Engineer: The target is an ester cyclase from unclassified Anaerolineae.

Target sequence: MSVREIAESFTKAMNSGDWEKVESFLSEDFKFMGPVPEPMSGKQWVRLSKSMLRAFPDIQYHFRIDSIEGDVVRTTTRLTGTHTGGLDLTAMGLGVIPATGISFSNPEEEGEAVVKGDKVVSLHVKSVEGSGLMGILQKIGVEVPVK

Starting minibinder: EVLEKIKAVAGGEFEVTEKKSENRFAGKATLPEESDEPVEVNAVRFIEDSGTEYLLVYNKETKKFRIYKVEN

Modelled complex:
């Protein structure tokens, strides 16, 4: 498959919440970087993403391809969703945030995926203030003490 | 270095009792407006590409979360 064909199929799988299909595109050494404390393996990233889908069953990534230059796919994503399930962060050594019923809409994040052969080998989502997991947690009401 | 940033945002002491990874910690913290006594917490440090730094703190006794925005 071409880089464009792989990127389009990968994007479609993410936007439909088909994390088994998403995982099928990941190389064994795949790394996810950006709005996470440390680079994640494909298994770790899929696990987190499934937890997000359970917490936000209507989650949308609005994931799109902006350009392709050789092996590099430049992307944009914007997370939206409604917190109707428990958000399980126990894989990070934390707890579960019970459903709040609150809807969120994050700002756009630019990203970069690298495709080698028939596999996605990395995805870096460049987090900005108000985006990513921290942006979501603040919007669903996790307390941010103020002085 | 990380401990000093935590102190600055929490207004008190975060006593790290275990460093689980570069950005994941267990310890005791005084959480203003929640408890006057130190409580057992797990904490995760997030450094976003924008340069914004957060400490996500989980109180193991109350099961509540707090986010501290860390000034650089």
């Amino acid at each position: 498959m071409s880089v464009r064909e792989i990127a389009e199929s990968f994007t479609k799988a993410m936007n439909s919440g088909d994390w088994e299909k998403v995982e099928s595109f990941l190389s064994e050494d795949f790394k996810f970087m950006g709005p996470v404390p440390e680079p994640m393996s494909g298994k770790q990233w899929v696990r987190l993403s499934k937890s997000m889908l359970r917490a936000f069953p209507d989650i949308q990534y609005h994931f799109r391809i902006d350009s392709i230059e050789g092996d590099v796919v430049r992307t944009t994503t914007r997370l939206t969703g409604t917190h109707t399930g428990g958000l399980d962060l126990t894989a990070m050594g934390l707890g579960v945030i019970p459903a709040t019923g609150i809807s969120f809409s994050n700002p756009e994040e630019e990203g970069e995926a690298v495709v080698k052969g028939d596999k996605v080998v990395s995805l870096h989502v460049k987090s900005v203030e108000g985006s990513g997991l921290m942006g979501i947690l603040q919007k669903i009401g996790v307390e941010v003490p103020v002085k | 270095e990380v401990l000093e940033k935590i102190k600055a945002v929490a207004g008190g002491e975060f006593e790290v009792t275990e460093k689980k990874s570069e950005n994941r910690f267990a310890g005791k913290a005084t959480l203003p407006e929640e408890s006057d006594e130190p409580v057992e917490v797990n904490a995760v440090r997030f450094i976003e590409d924008s340069g914004t730094e957060y400490l996500l703190v989980y109180n193991k006794e109350t099961k509540k979360f707090r986010i501290y925005k860390v000034e650089n």

All structures and binding effects here are computed, and confirming them would take experiments.

What does R24I/S50D do to the binder?

Analyst: It gives a predicted gain and becomes the reference. Binder R24, on strand 2, only grazes target M92, whereas isoleucine packs against it, plausibly a better hydrophobic match. In a binder loop, D50 loses serine's contacts with target S127 and V128. Neither swap can be credited separately.

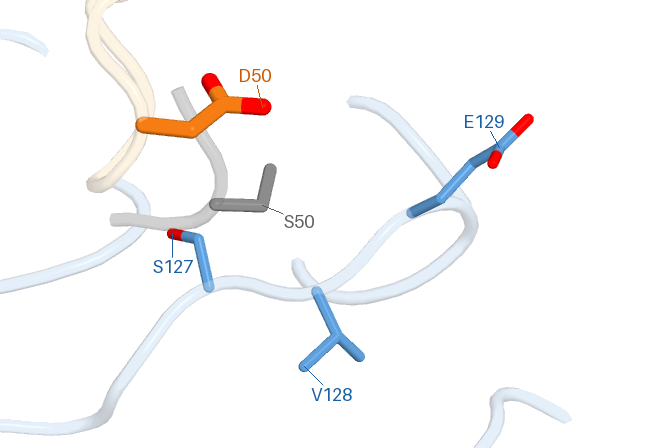
S50D near target S127, V128 and E129, with the old side chain gray, the new one orange and target residues blue. Here and below, any dashes link polar atoms that lie close in one sampled model; only those that persist from model to model count as bonds in the text.

Engineer: How about S21T/E22D/L56Y/F65N?

Analyst: That is a large predicted loss. Binder F65, on strand 5, lies against target L89, L94, I97 and V142, a greasy patch that small, polar asparagine hardly reaches. This may outweigh the contact binder Y56 adds with target M134. At target E38, T21 keeps a hydrogen bond while D22 loses one.

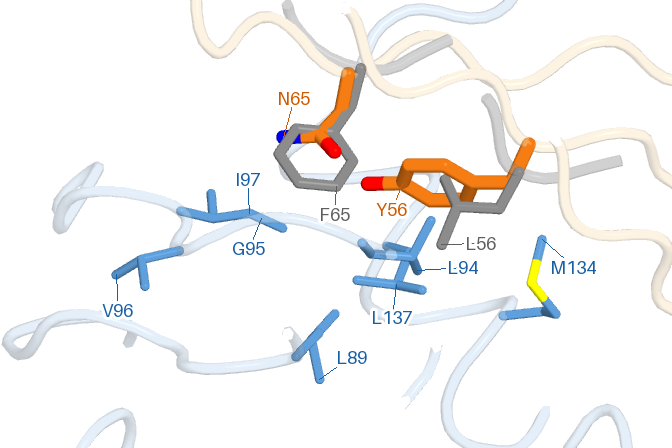
F65N and L56Y among target L89, L94, I97, M134 and L137.

Engineer: And T30I/E34T/N42S/Y68F?

Analyst: It is expected to hurt. Binder loop positions 30 and 34 have no lasting contact before or after. S42 keeps asparagine's hydrogen bond to the target G93 backbone but loses the packing, and F68 still meets target P145. These small changes identify no clear cause.

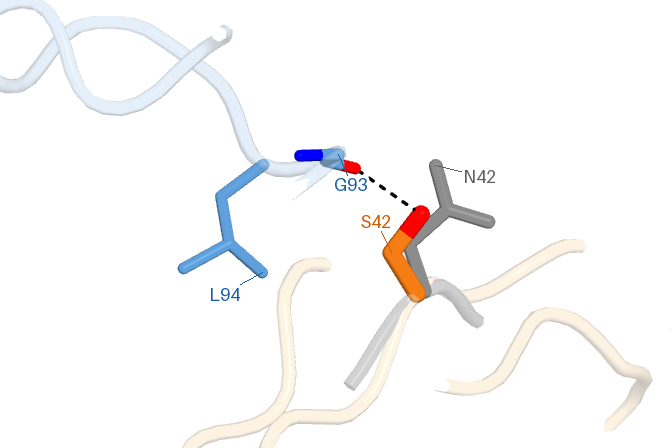
N42S beside target G93 and L94.

Engineer: What happens with A10L/Y58Q?

Analyst: Predicted binding is about the same, so the reference stays. Binder helix position 10 loses touch with target P145. On strand 4, glutamine trades tyrosine's packing against target L94 and G95 for a hydrogen bond to the G95 backbone, suggesting the ring is dispensable.

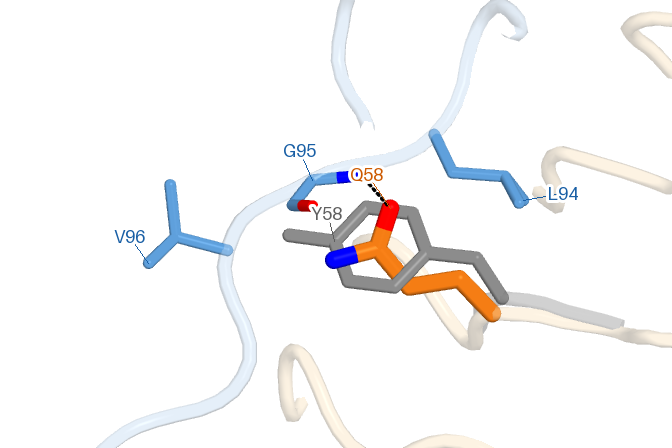
Y58Q beside target L94, G95 and V96.

Engineer: What about A10L/V44A?

Analyst: It is roughly level by the score and isn't kept. L10 again leaves target P145. On strand 3, valine reaches target P37, M92 and L94, while the shorter alanine meets only L94, so that extra packing seems optional.

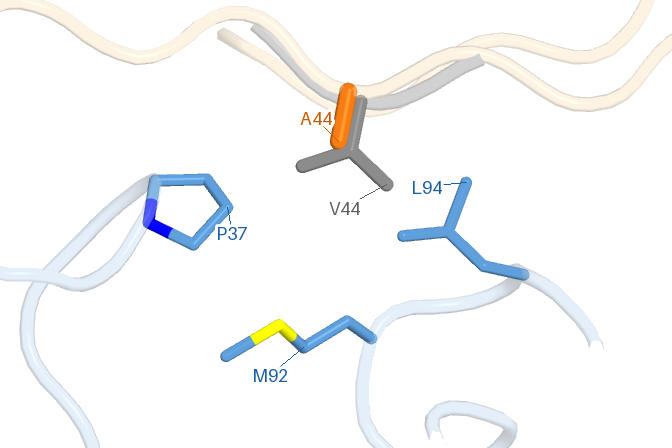
V44A with target P37, M92 and L94.

Engineer: And A10K/Y58R?

Analyst: This design is predicted to bind more weakly. Binder position 10 shifts from target P145 to V146, R58 retains tyrosine's packing partners, and binder N42 loses its hydrogen bond to target G93. Both swaps add positive charge without gaining a salt bridge, though the cause is uncertain.

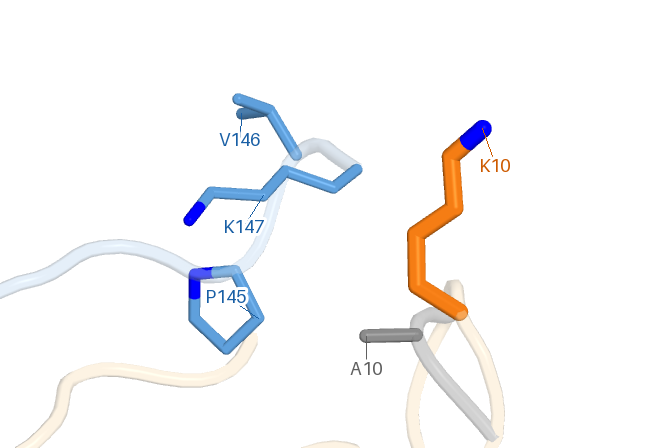
A10K near target P145, V146 and K147.

Engineer: How does A10I/A43M fare?

Analyst: No real change is predicted, and the reference stands. I10 gives up alanine's contact with target P145, and binder position 43, on strand 3, goes from brushing target L94 to no stable contact. The added bulk finds no partner on the target.

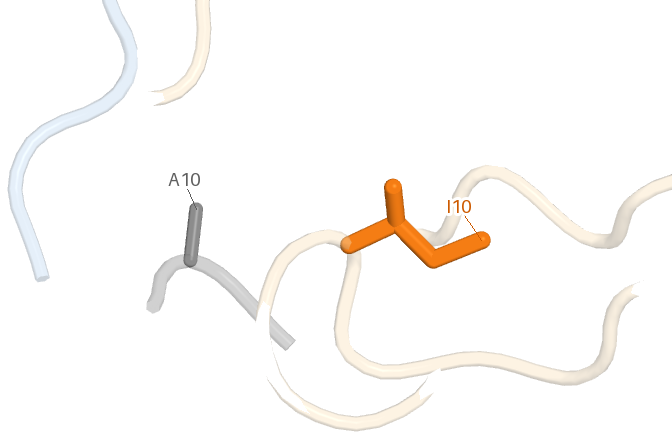
A10I, with the old binder laid onto the new pose and no target residue close enough to draw.

Engineer: What of E33D/Y54H/F65R/I67T?

Analyst: It is far inferior by the score. On strand 5, T67 keeps the backbone hydrogen bond to target E143 but loses isoleucine's packing against M134, Q138, V142 and V144. R65 bonds to the target backbone yet sheds most of phenylalanine's packing, so polar bonds seem a poor substitute here. H54 still meets target M134, while D33 leaves target P145.

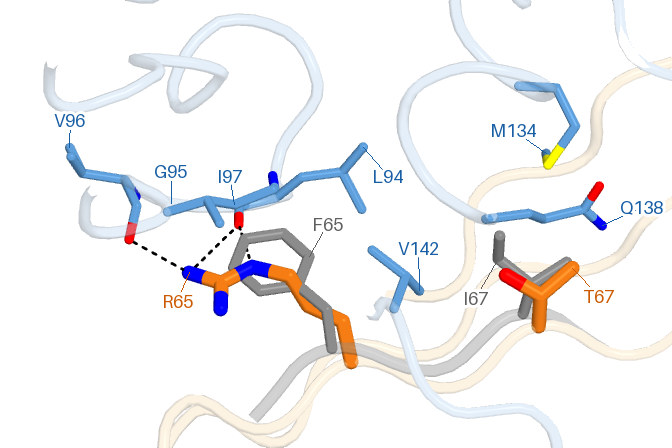
F65R and I67T among target L94, I97, M134, Q138 and V142.

Engineer: And Y54D/L56A?

Analyst: Expect it to hurt badly. Both sit on strand 4. A56 still touches target L94 but no longer reaches L137. D54 stays against target M134, replacing an aromatic ring with a charge that is probably costly beside a nonpolar side chain.

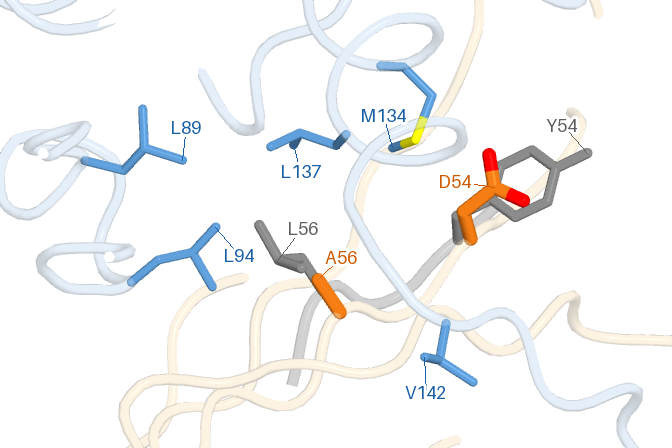
L56A and Y54D with target L94, M134 and L137.

Engineer: What does E33L/R45Y give?

Analyst: A large predicted loss. In the reference, binder loop residue E33 rests on target P145, and R45, on strand 3, skims target P37. The variant cannot be placed reliably on the target, so contacts offer no explanation.

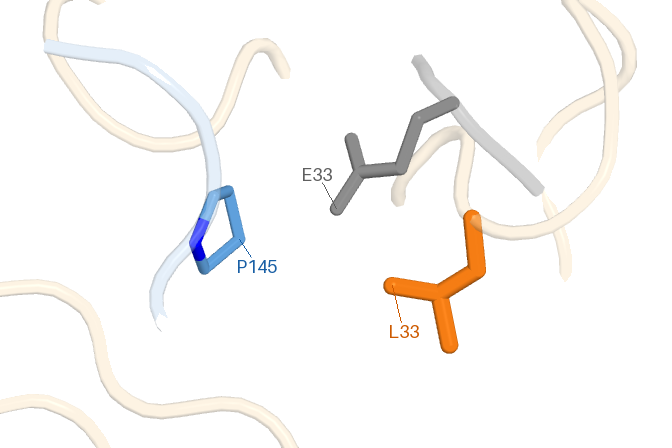
E33L near target P145, with the variant laid onto the earlier design's pose.

Engineer: How about V9T/V44F/L56A/Y58F?

Analyst: Much weaker binding is predicted, with no trustworthy bound arrangement. In the reference, binder V9 is peripheral, while V44, L56 and Y58 surround target L94. Reshaping them together may spoil that fit, but this is conjecture.

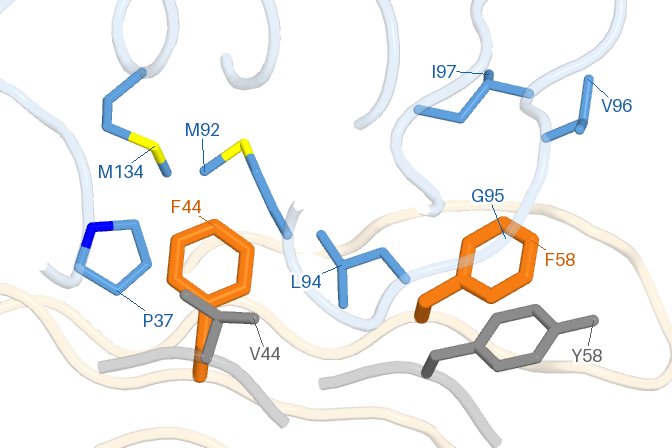
V44F and Y58F with target P37, M92, L94 and G95.

Engineer: And N42H/R66K?

Analyst: It is expected to hurt considerably. H42 preserves asparagine's contacts with target G93. On strand 5, K66 stays against target E143 but loses arginine's salt bridge, and binder I67 slips off target V144. Lysine may lack the reach and geometry that arginine supplies, although the swap isn't isolated.

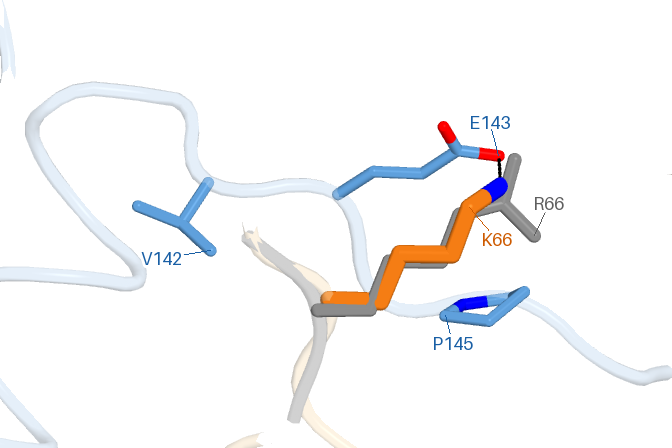
R66K beside target V142, E143 and P145.

Engineer: What about R45K/Y58W?

Analyst: The score puts it far below the reference. Binder position 45 remains marginal. W58 extends tyrosine's packing to target V96 and I97, but binder L56 loses target L137. The larger ring may disturb its neighbours; added contact alone doesn't ensure a predicted gain.

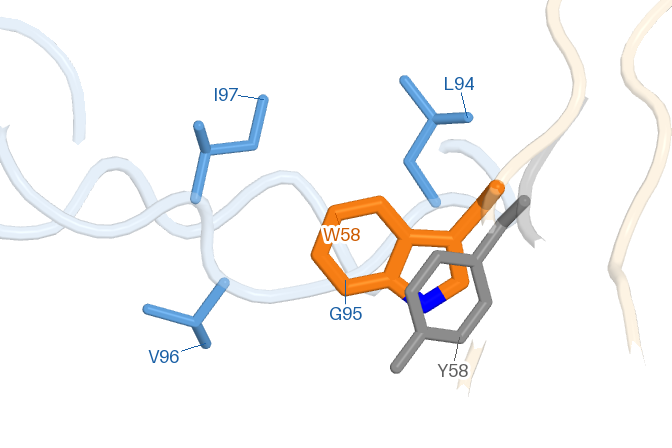
Y58W against target L94, G95, V96 and I97.

Engineer: How does F65Y/Y68M compare?

Analyst: The predicted loss is large. Y65 gains a hydrogen bond to the target G95 backbone but loses target L89, so a hydroxyl may suit this hydrophobic patch poorly. Further along strand 5, M68 gives up tyrosine's packing against target P145. Either swap could be responsible.

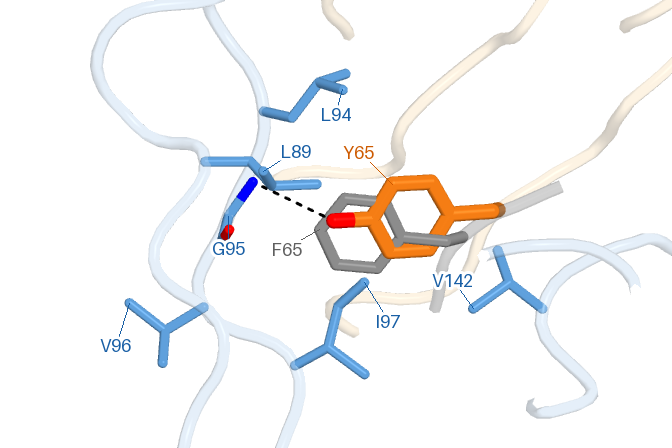
F65Y among target L89, L94, G95, I97 and V142.

Engineer: And E33D/I67H?

Analyst: It is predicted to bind far more weakly. H67 still meets target M134 and Q138 but loses V142, V144 and the backbone bond to E143. The shorter D33 loses target P145. Together they appear to loosen the hold on the target's C-terminal stretch.

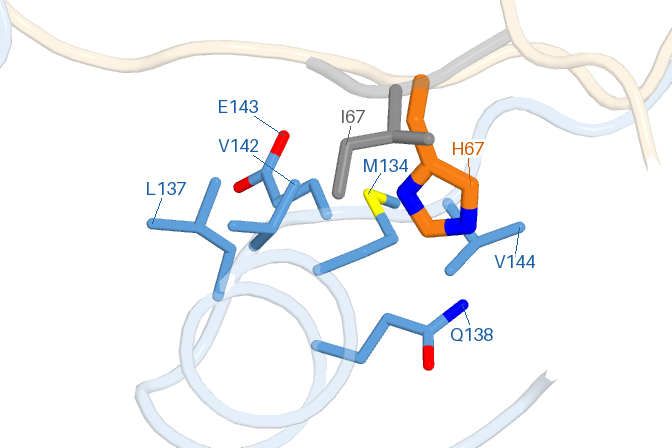
I67H with target M134, Q138, V142, E143 and V144.

Engineer: What does A10L/V44A/Y54W/Y58Q do?

Analyst: It is superior by the score, and all four swaps enter the reference. Where binder Y54 meets only target M134, tryptophan's broader ring also reaches E129 and Q138. L10, A44 and Q58 repeat their earlier contact changes. Their neutral results in pairs point toward W54, though the combination may matter.

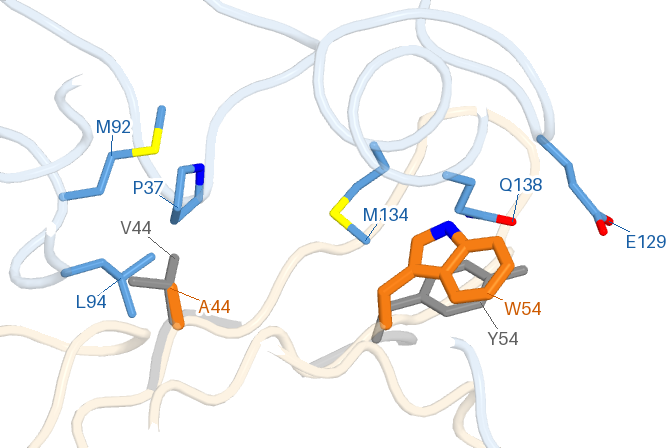
V44A and Y54W with target P37, M92, L94, E129, M134 and Q138.

Engineer: From there, what about I24F/D49Q/F65L/Y68F?

Analyst: That brings a large predicted loss. Binder loop residue D49 hydrogen-bonds to target H124 and S127, and the longer, neutral glutamine exchanges this network for a bond to the target V125 backbone. L65 loses target G95 and V96 while gaining V142; F24 and F68 keep their partners. The lost network is a plausible contributor.

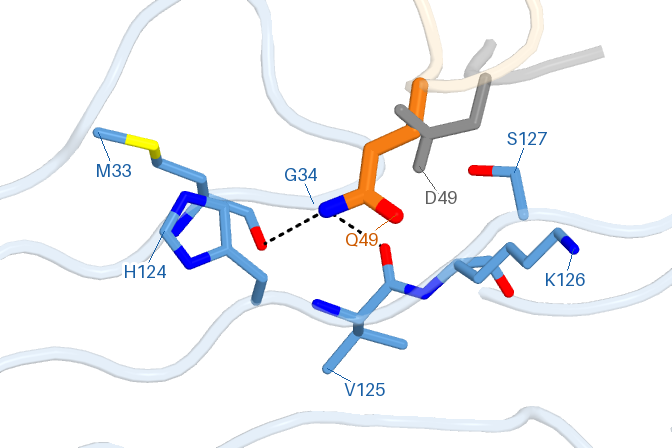
D49Q near target H124, V125, K126 and S127.

Engineer: And S21R/I24N/D49A/D50T?

Analyst: It is far inferior by the score. A49 has no hydrogen-bonding side chain and retains only target K126. In this reference, binder D50 engages target S127, V128 and E129, all lost with threonine. R21 gains a salt bridge to target E38, and N24 trades packing against target M92 for a bond to its backbone, apparently too little to compensate.

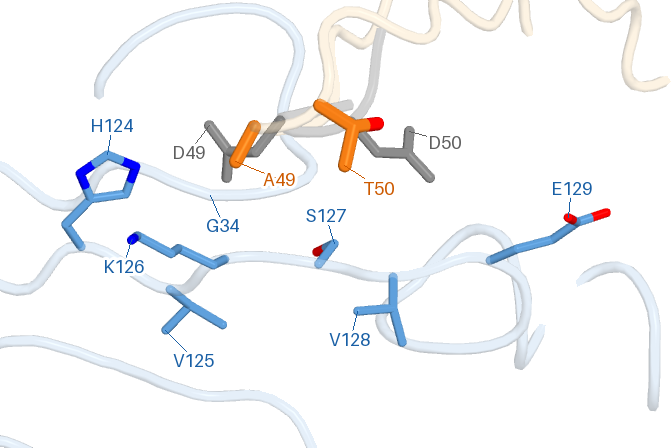
D49A and D50T beside target H124, K126, S127, V128 and E129.

Engineer: How about V9A/Q58E?

Analyst: It is expected to help and becomes the reference. Binder helix position 9, previously without a lasting contact, now hydrogen-bonds through its backbone to target K147. E58 keeps glutamine's bond to the target G95 backbone, and binder L56 adds target M134. The smaller alanine may allow a closer approach, but the swaps' effects aren't separated.

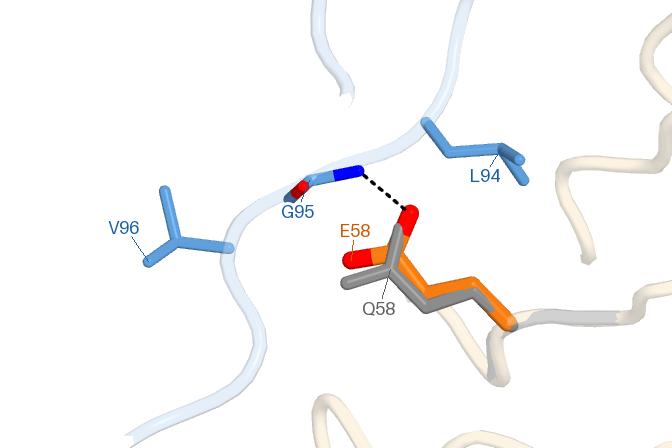
Q58E beside target L94, G95 and V96.

Engineer: Which design is best overall?

Analyst: This one, carrying V9A/A10L/R24I/V44A/S50D/Y54W/Y58E. It is far superior to the start by the score, with a confidently predicted interface.

Final sequence: EVLEKIKAALGGEFEVTEKKSENIFAGKATLPEESDEPVEVNAARFIEDDGTEWLLVENKETKKFRIYKVEN

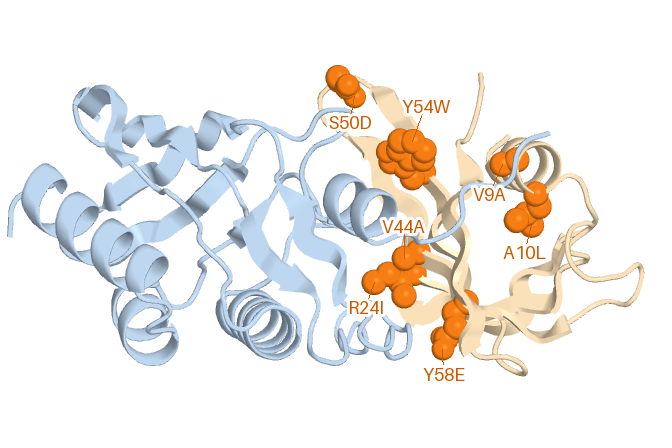
The whole final complex, with the target pale blue, the binder pale orange and side chains that differ from the start as orange spheres.

Engineer: So what does this target want from a binder?

Analyst: The predictions favor a hydrophobic centre: binder W54, L56 and I67 against the target helix around M134 and L137, F65 against target L94 and I97, and I24 and the unvaried F46 against target P37.

Around it, they favor specific polar contacts: binder D49 with target H124 and S127, R66 with target E143, and glutamate or glutamine at 58 with the target G95 backbone. Alanine suffices at binder positions 9 and 44.

Since the swaps come in groups, individual roles remain inferences. Still, the predictions argue against polar replacements at binder 65 or 67, a shrunken 56, aspartate at 54, arginine or tryptophan at 58, and giving up D49 or R66.